# Reading a nanobody interface on a MIP18 family-like domain

The target is a MIP18 family-like domain-containing protein, and the sequence used here may be just one domain of it. The binding site combines several loops with a helical stretch near the C-terminus, offering a mix of hydrophobic side chains, polar groups and exposed backbone.

Target sequence: MITTEEIKNKLKEVVDPELGVNIVDLGLVYEIREDKGNINILMTLTTPGCPMAAGFTQEVERKIRQIKGVKKVRVDLTFDPPWTPDKMSKEARKKLGWRT

The binder is a 122-residue nanobody, with three variable loops (CDR1, CDR2 and CDR3) on a framework.

Starting design: QVQLQESGGGLVQAGDSLRLSCTTSGSTSGLNWLGWFRQAPGEEREFGASIILGYILIYADSVKGRFTISRDNAKNTVYLQMNSLKAEDTAVYYCAARRLGADVDDDGPYYWGQGTQVTVSS

Predicted starting complex, target first:
Amino acid sequence: MITTEEIKNKLKEVVDPELGVNIVDLGLVYEIREDKGNINILMTLTTPGCPMAAGFTQEVERKIRQIKGVKKVRVDLTFDPPWTPDKMSKEARKKLGWRT
Amino acid sequence: QVQLQESGGGLVQAGDSLRLSCTTSGSTSGLNWLGWFRQAPGEEREFGASIILGYILIYADSVKGRFTISRDNAKNTVYLQMNSLKAEDTAVYYCAARRLGADVDDDGPYYWGQGTQVTVSS
């Protein structure tokens, strides 16, 4: 049985190369569904029309497939609601703001 | 070799607005983080606002809703629009810039301007 926490931890390995912050801490993951090894990720991007969109979804799919017991992976993009910086974790906002 | 020049500081009354400007020059390629810090007398320099990649805006809680950061790429200028100014906003305001790396541990150094004084009288 694959837990939501296992999936989330794996998603933290996917880093936005322009920001150096993982997609979970950026607040890009809207929903995680698991059913008998079938995984559905609903996510967004920091800006619509990002040329790296296909690369992100492929990397997410690739990482999730590394979890033992995964059968199918579907990654869906949405921009409703649109992403805002307020969706970032406190740690991500601190990292991107000021860090000593 | 990045130079940052602030302007627009001054003495204003509480409730007033003020717009700071910061012009970047020199080796500016790759600067993807630009922002404003401030330092009140006897205090440590504190983060105010930043603009990242030209569209990600981050504000300290103390200024959120009152301050707006923006950038004019054609003029190599970053602005800080400060509205509803309070006495506690009195500080030297520093423009800052850096290059964020793709690796979380590999960010470039901060480049700093000389600062501009903002004084808000009650």

Positions are numbered sequentially along each chain, without an antibody numbering scheme. All structures and binding effects here are computed, and only experiments could confirm them. Each design makes one change to the reference, meaning the best design so far, which is initially the starting sequence.

## CDR2 and the target's loops

The first design changes S to F at position 50, in CDR2, and scores far below the reference. The small serine only grazes the target's L96 and G97. With phenylalanine there is no reliable pose, which suggests that the space is too tight for a ring.

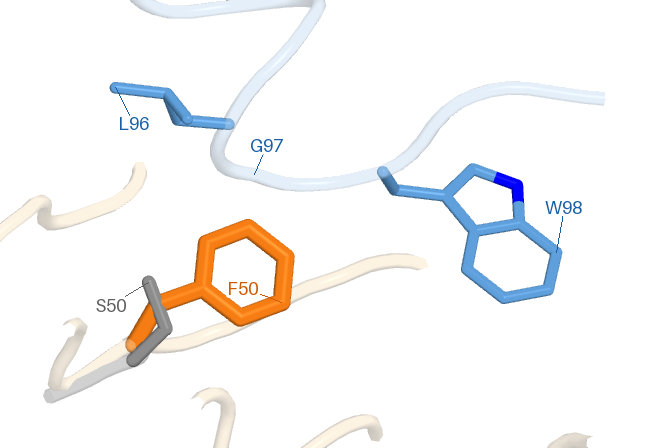
S to F at position 50, overlaid on the reference pose near target L96, G97 and W98, with the old side chain gray, the new one orange and target residues blue. Dashes in these pictures mark polar contacts in a single prediction; the text follows the consensus of the predictions, so the two can differ.

Changing Y to F at position 59 leaves predicted binding about the same. Neither ring makes a lasting contact with the target, so the missing hydroxyl seems to matter little. The reference keeps its tyrosine.

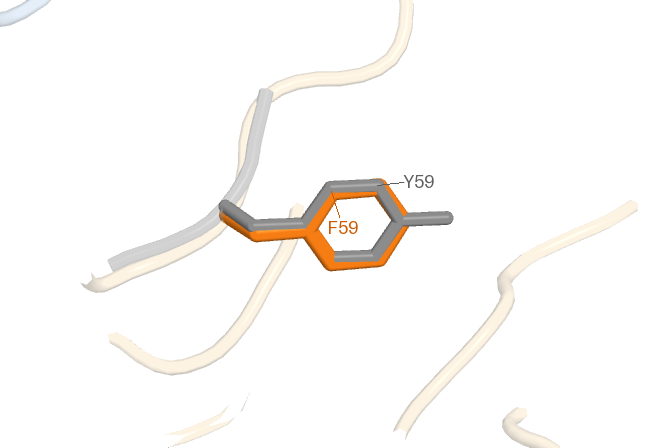
Y to F at position 59, with no target residue near enough to be drawn.

With Y to R at position 55, the design scores about level with the reference and is not adopted. Tyrosine lies against the target's T46 and T47 and hydrogen bonds to T46. Arginine gives up that packing but hydrogen bonds to both threonines, apparently an even trade here.

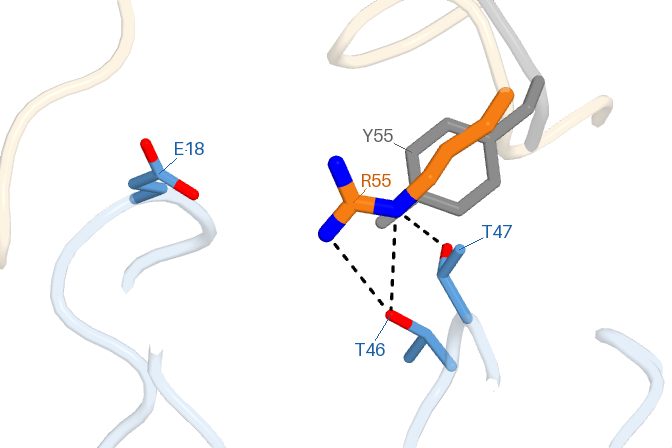
Y to R at position 55, with target E18, T46 and T47.

L to E at position 53 is predicted to weaken binding sharply. Leucine rests against the target's E18 and L19, whereas the glutamate design finds no dependable pose. Replacing a hydrophobic contact with a negative charge beside E18 is a likely cause.

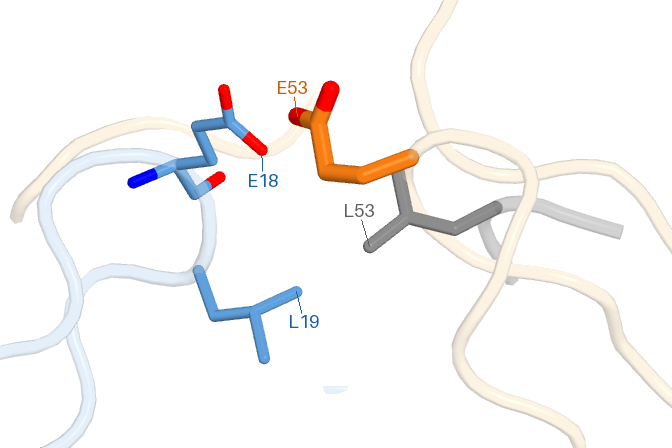
L to E at position 53, beside target E18 and L19.

When Y changes to N at position 55, the modelled interaction gets much weaker. No convincing pose remains. Asparagine can hydrogen bond, but it is probably too short to cover the target's T46 and T47 as tyrosine does, or to reach them as arginine does.

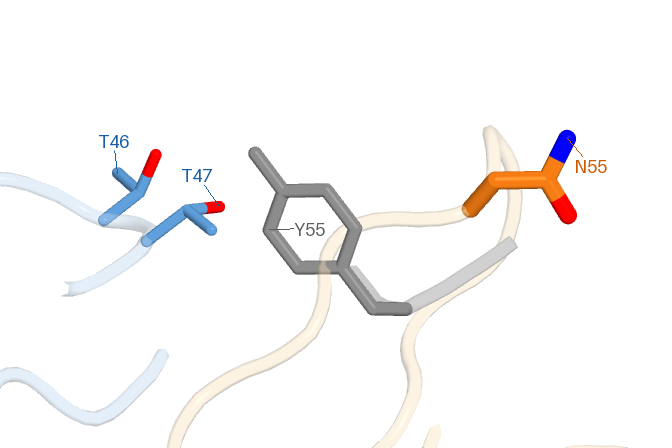
Y to N at position 55, with target T46 and T47.

## Around the target's P85, K95 and W98

In CDR3, V to P at position 104 makes no real difference to predicted binding. Both small hydrophobic side chains sit against the target's K95, so the contact survives. Valine stays in the reference.

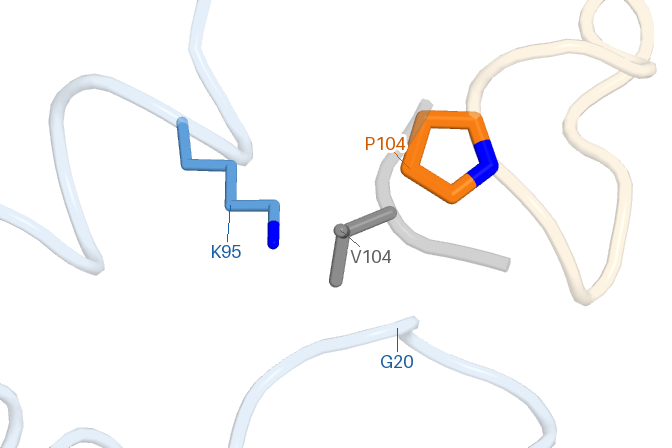
V to P at position 104, near target G20 and K95.

Back in CDR2, L to Y at position 57 scores far below the reference. Leucine only brushes the target's P85, yet the tyrosine design cannot be placed reliably. So light a contact does not explain the loss, though the larger ring might disturb the loop.

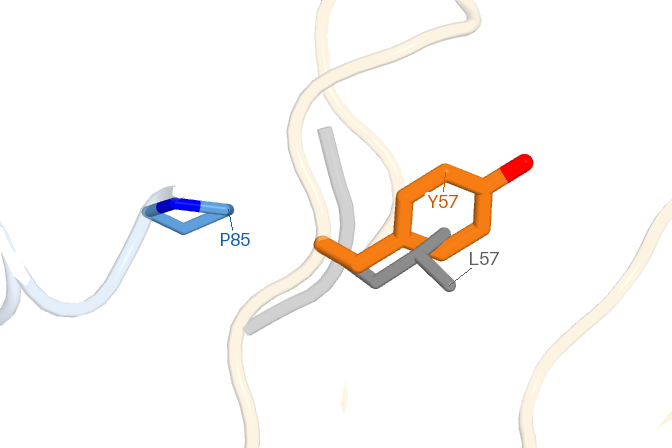
L to Y at position 57, overlaid on the reference pose near target P85.

Y to R at position 110, in CDR3, is predicted to strengthen binding, and this design becomes the reference. Tyrosine leans on the target's W98, while arginine has no consistent contact in this model. Elsewhere, binder L100 gains contact with target L19, and binder A102 loses its packing against target P17. The benefit may come from CDR3 settling differently, but the contacts give no clear explanation.

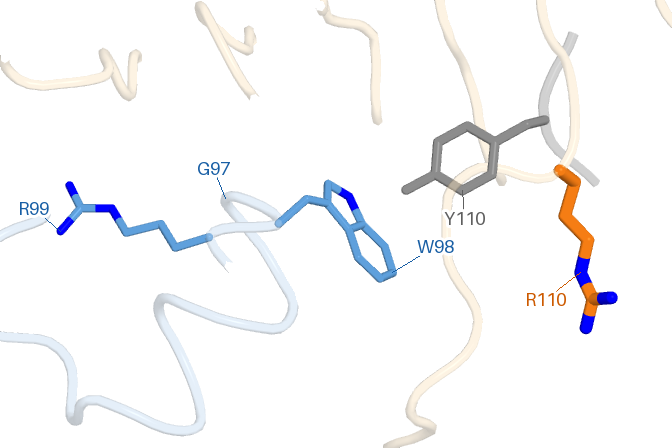
Y to R at position 110, with target G97, W98 and R99.

The modelled interaction gets stronger with W to L at position 33, in CDR1, so this change is carried forward too. Tryptophan hydrogen bonds to the backbone of target L96 and packs against target W98. Leucine loses the bond but packs against both residues, and its smaller size may allow a closer fit.

The effects spread: binder I58 meets target P85, binder A102 regains target P17, and binder D106 forms a salt bridge with target K95, while binder L100 leaves target L19.

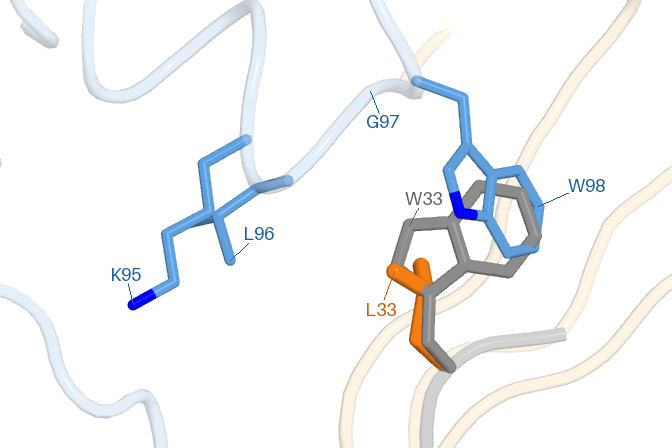
W to L at position 33, among target K95, L96, G97 and W98.

## The target's E18 loop and the CDR2 face

Changing G to T at position 101, in CDR3, is predicted to weaken binding. Glycine makes a backbone-to-backbone hydrogen bond with target E18, while threonine merely skims target L19 and G20. A branched side chain may prevent the close approach that glycine allows. Binder R98 gains a bond to the backbone of target K95, but the D106 salt bridge goes, as does binder L100's contact with target L96.

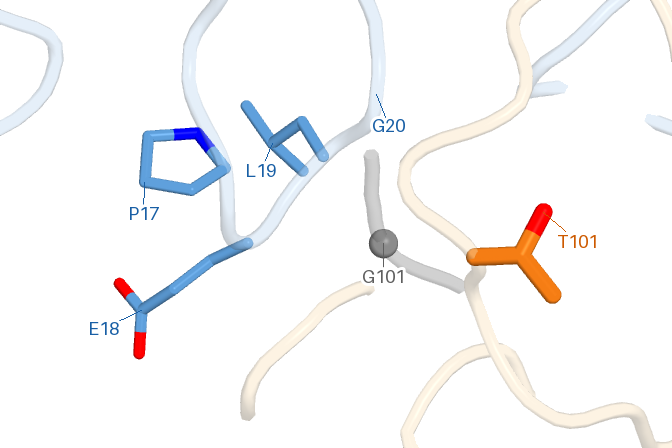
G to T at position 101, beside target P17, E18, L19 and G20.

Y to F at position 55 scores below the reference. The ring still lies on the target's T46 and T47, but the hydrogen bond to T46 is gone. Since the two side chains differ only by a hydroxyl, this is good evidence that the bond contributes in the model.

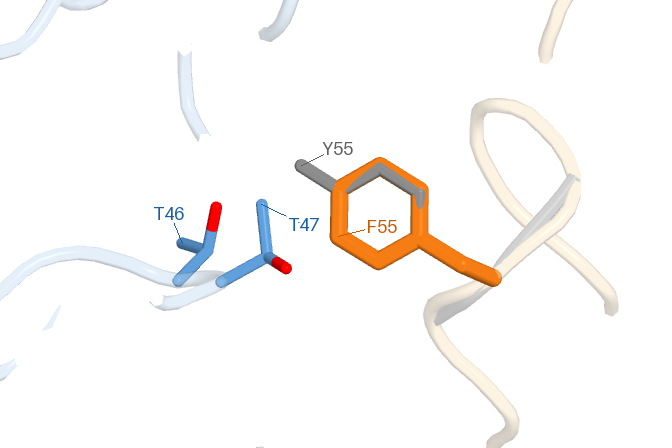
Y to F at position 55, with target T46 and T47.

With I to Y at position 52, the modelled interaction gets far weaker. Isoleucine nestles against target L96, and the tyrosine design has no trustworthy pose. As at position 50, an aromatic ring may simply be too large.

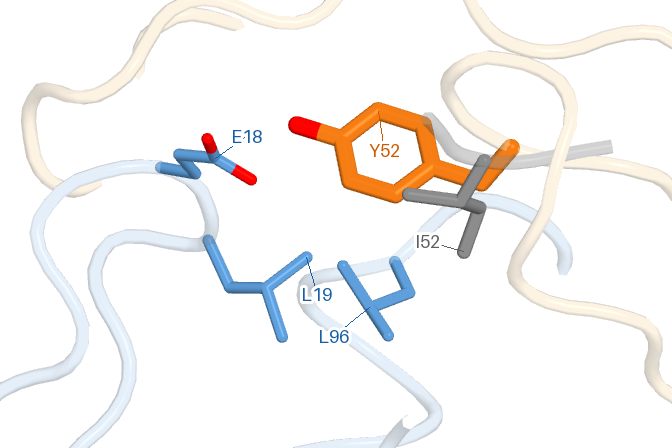
I to Y at position 52, near target E18, L19 and L96.

I to R at position 56 is predicted to weaken binding greatly. Isoleucine fits against a hydrophobic cluster formed by the target's L19, W83 and P85. The arginine design yields no reliable complex, plausibly because a long, charged side chain is costly to bury there.

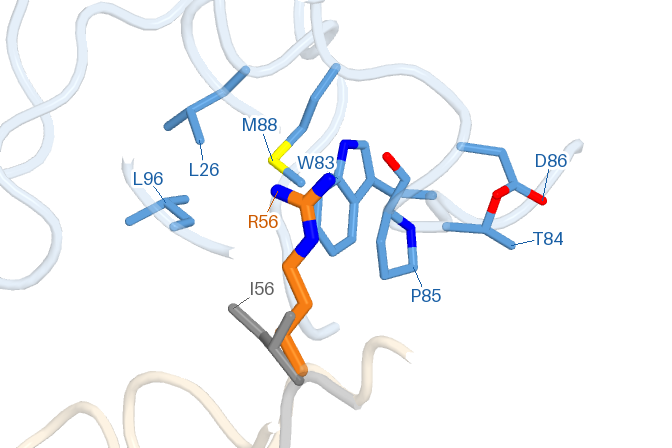
I to R at position 56, overlaid on the reference pose with target residues including W83, P85, M88 and L96.

Y to R at position 55, now made in a reference carrying L33 and R110, scores far below it. Arginine again trades tyrosine's packing for hydrogen bonds to target T46 and T47, and adds a salt bridge with target E18. However, binder G101 and A102 lose their backbone bonds to target E18 and P17, and binder L100 leaves target L96.

Arginine may be competing with CDR3 for the E18 loop. A change that is neutral in one sequence can be costly in a close relative.

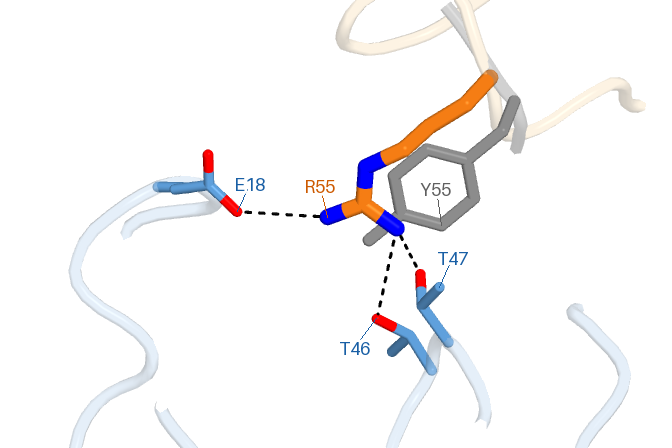
Y to R at position 55 in the updated reference, with target E18, T46 and T47.

## Where the binder meets the target's W98, E18 and K95

At the base of CDR3, A to I at position 97 makes the modelled interaction much weaker. Both side chains make only glancing contact with target W98, so the effect is probably indirect, with the extra bulk shifting the loop. Some peripheral contacts appear, but binder G101 loses its bond to target E18, and binder L100 and I58 come away from target L96 and P85, respectively.

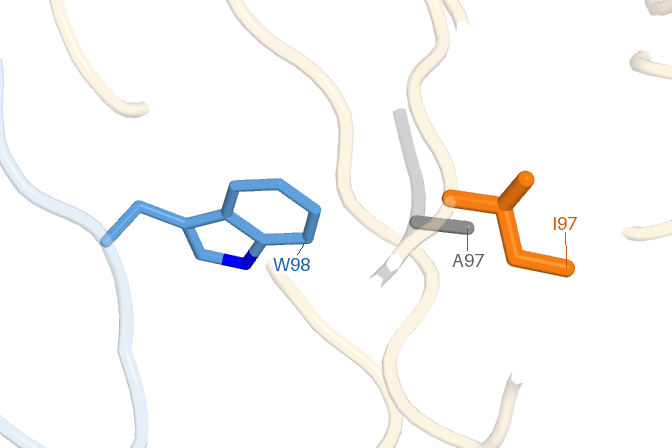
A to I at position 97, near target W98.

The design with L to D at position 53, in CDR2, scores below the reference. Leucine's packing against target E18 and L19 gives way to a negative charge close to E18. New contacts elsewhere, including a salt bridge from binder K64 to target D86, do not make up for it. Together with the glutamate result, this suggests that acids suit the position poorly.

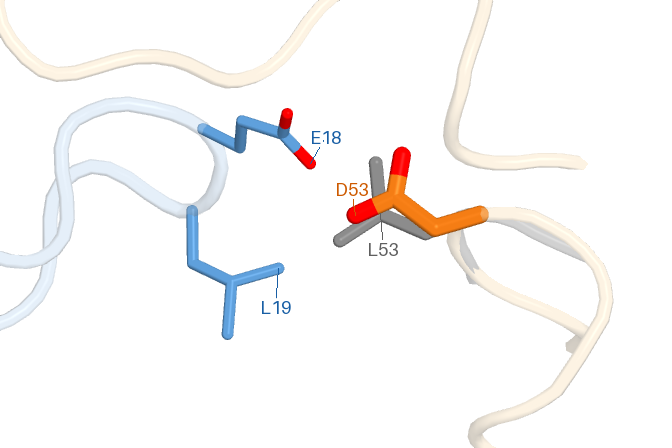
L to D at position 53, beside target E18 and L19.

D to G at position 106, in CDR3, leaves predicted binding essentially unchanged and is not kept. The salt bridge with target K95 disappears, while binder D107 and P109 settle against target K95 and W98, respectively. The bridge appears to be replaceable.

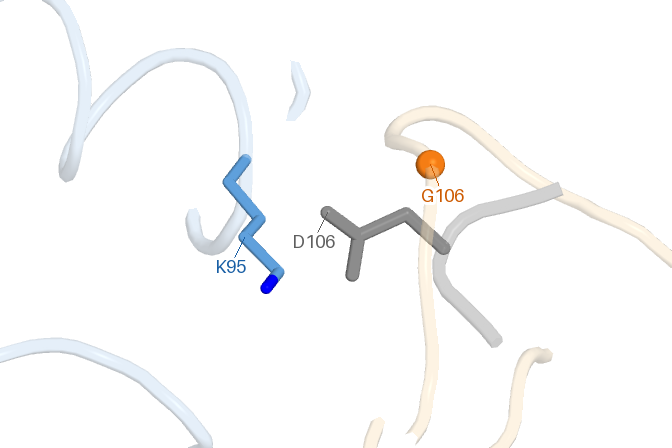
D to G at position 106, near target K95.

D to P at position 106 is predicted to strengthen binding, making this design the reference. Proline also gives up the salt bridge and has no stable target contact of its own. Binder I52 loses contact with target L96, but binder S50 now hydrogen bonds to target W98, and binder R98 to the backbone of target K95 and G97. Glycine removes the same charge without a gain, so proline's rigidity may be what helps, by shaping CDR3.

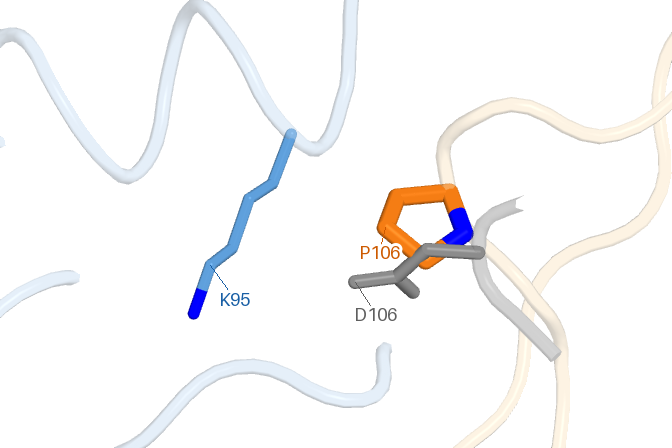
D to P at position 106, near target K95.

## The assembled interface

The best design overall carries three changes: Y to R at position 110, W to L at position 33 and D to P at position 106. It scores far above the start, and its interface is predicted with confidence.

Final design: QVQLQESGGGLVQAGDSLRLSCTTSGSTSGLNLLGWFRQAPGEEREFGASIILGYILIYADSVKGRFTISRDNAKNTVYLQMNSLKAEDTAVYYCAARRLGADVDPDGPRYWGQGTQVTVSS

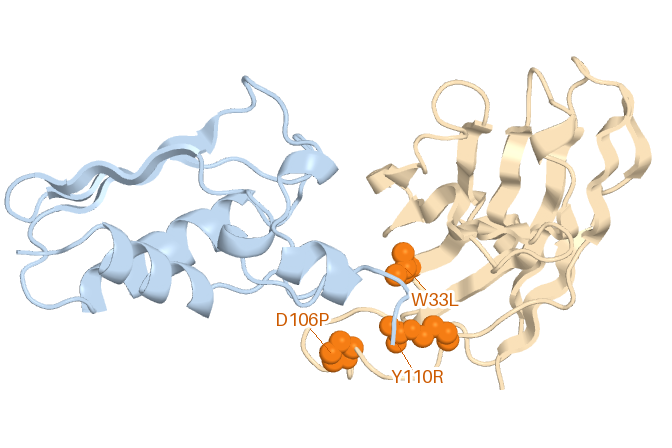
The whole final complex, with the target pale blue, the binder pale orange and the side chains that differ from the start as orange spheres.

## What this target wants

The predictions favor a binder that surrounds the target's W98. Binder L33, F37, F47, A96, R98 and R110 all pack against it, and S50 hydrogen bonds to it. In the final complex, R110 also bonds to its backbone, a contact not seen when that arginine is introduced.

In CDR2, the models favor aliphatic side chains: L53 against target E18 and L19, I56 in the target's L19, W83 and P85 cluster, and I58 on target P85. Tyrosine is the most dependable choice at position 55, providing both a ring and a hydroxyl for the target's threonine pair.

In CDR3, loop shape seems to count for more than a salt bridge to target K95. The favored arrangement has G101 and A102 bonding backbone to backbone with target E18 and P17, L100 on target L96, R98 bonding to the backbone of target K95 and G97, and proline at position 106.

The predictions argue against aromatic rings at binder positions 50, 52 and 57, branched side chains at 97 and 101, acids at 53 and arginine at 56. They also caution against new polar contacts that come at the cost of CDR3's backbone hold on the target's E18 loop.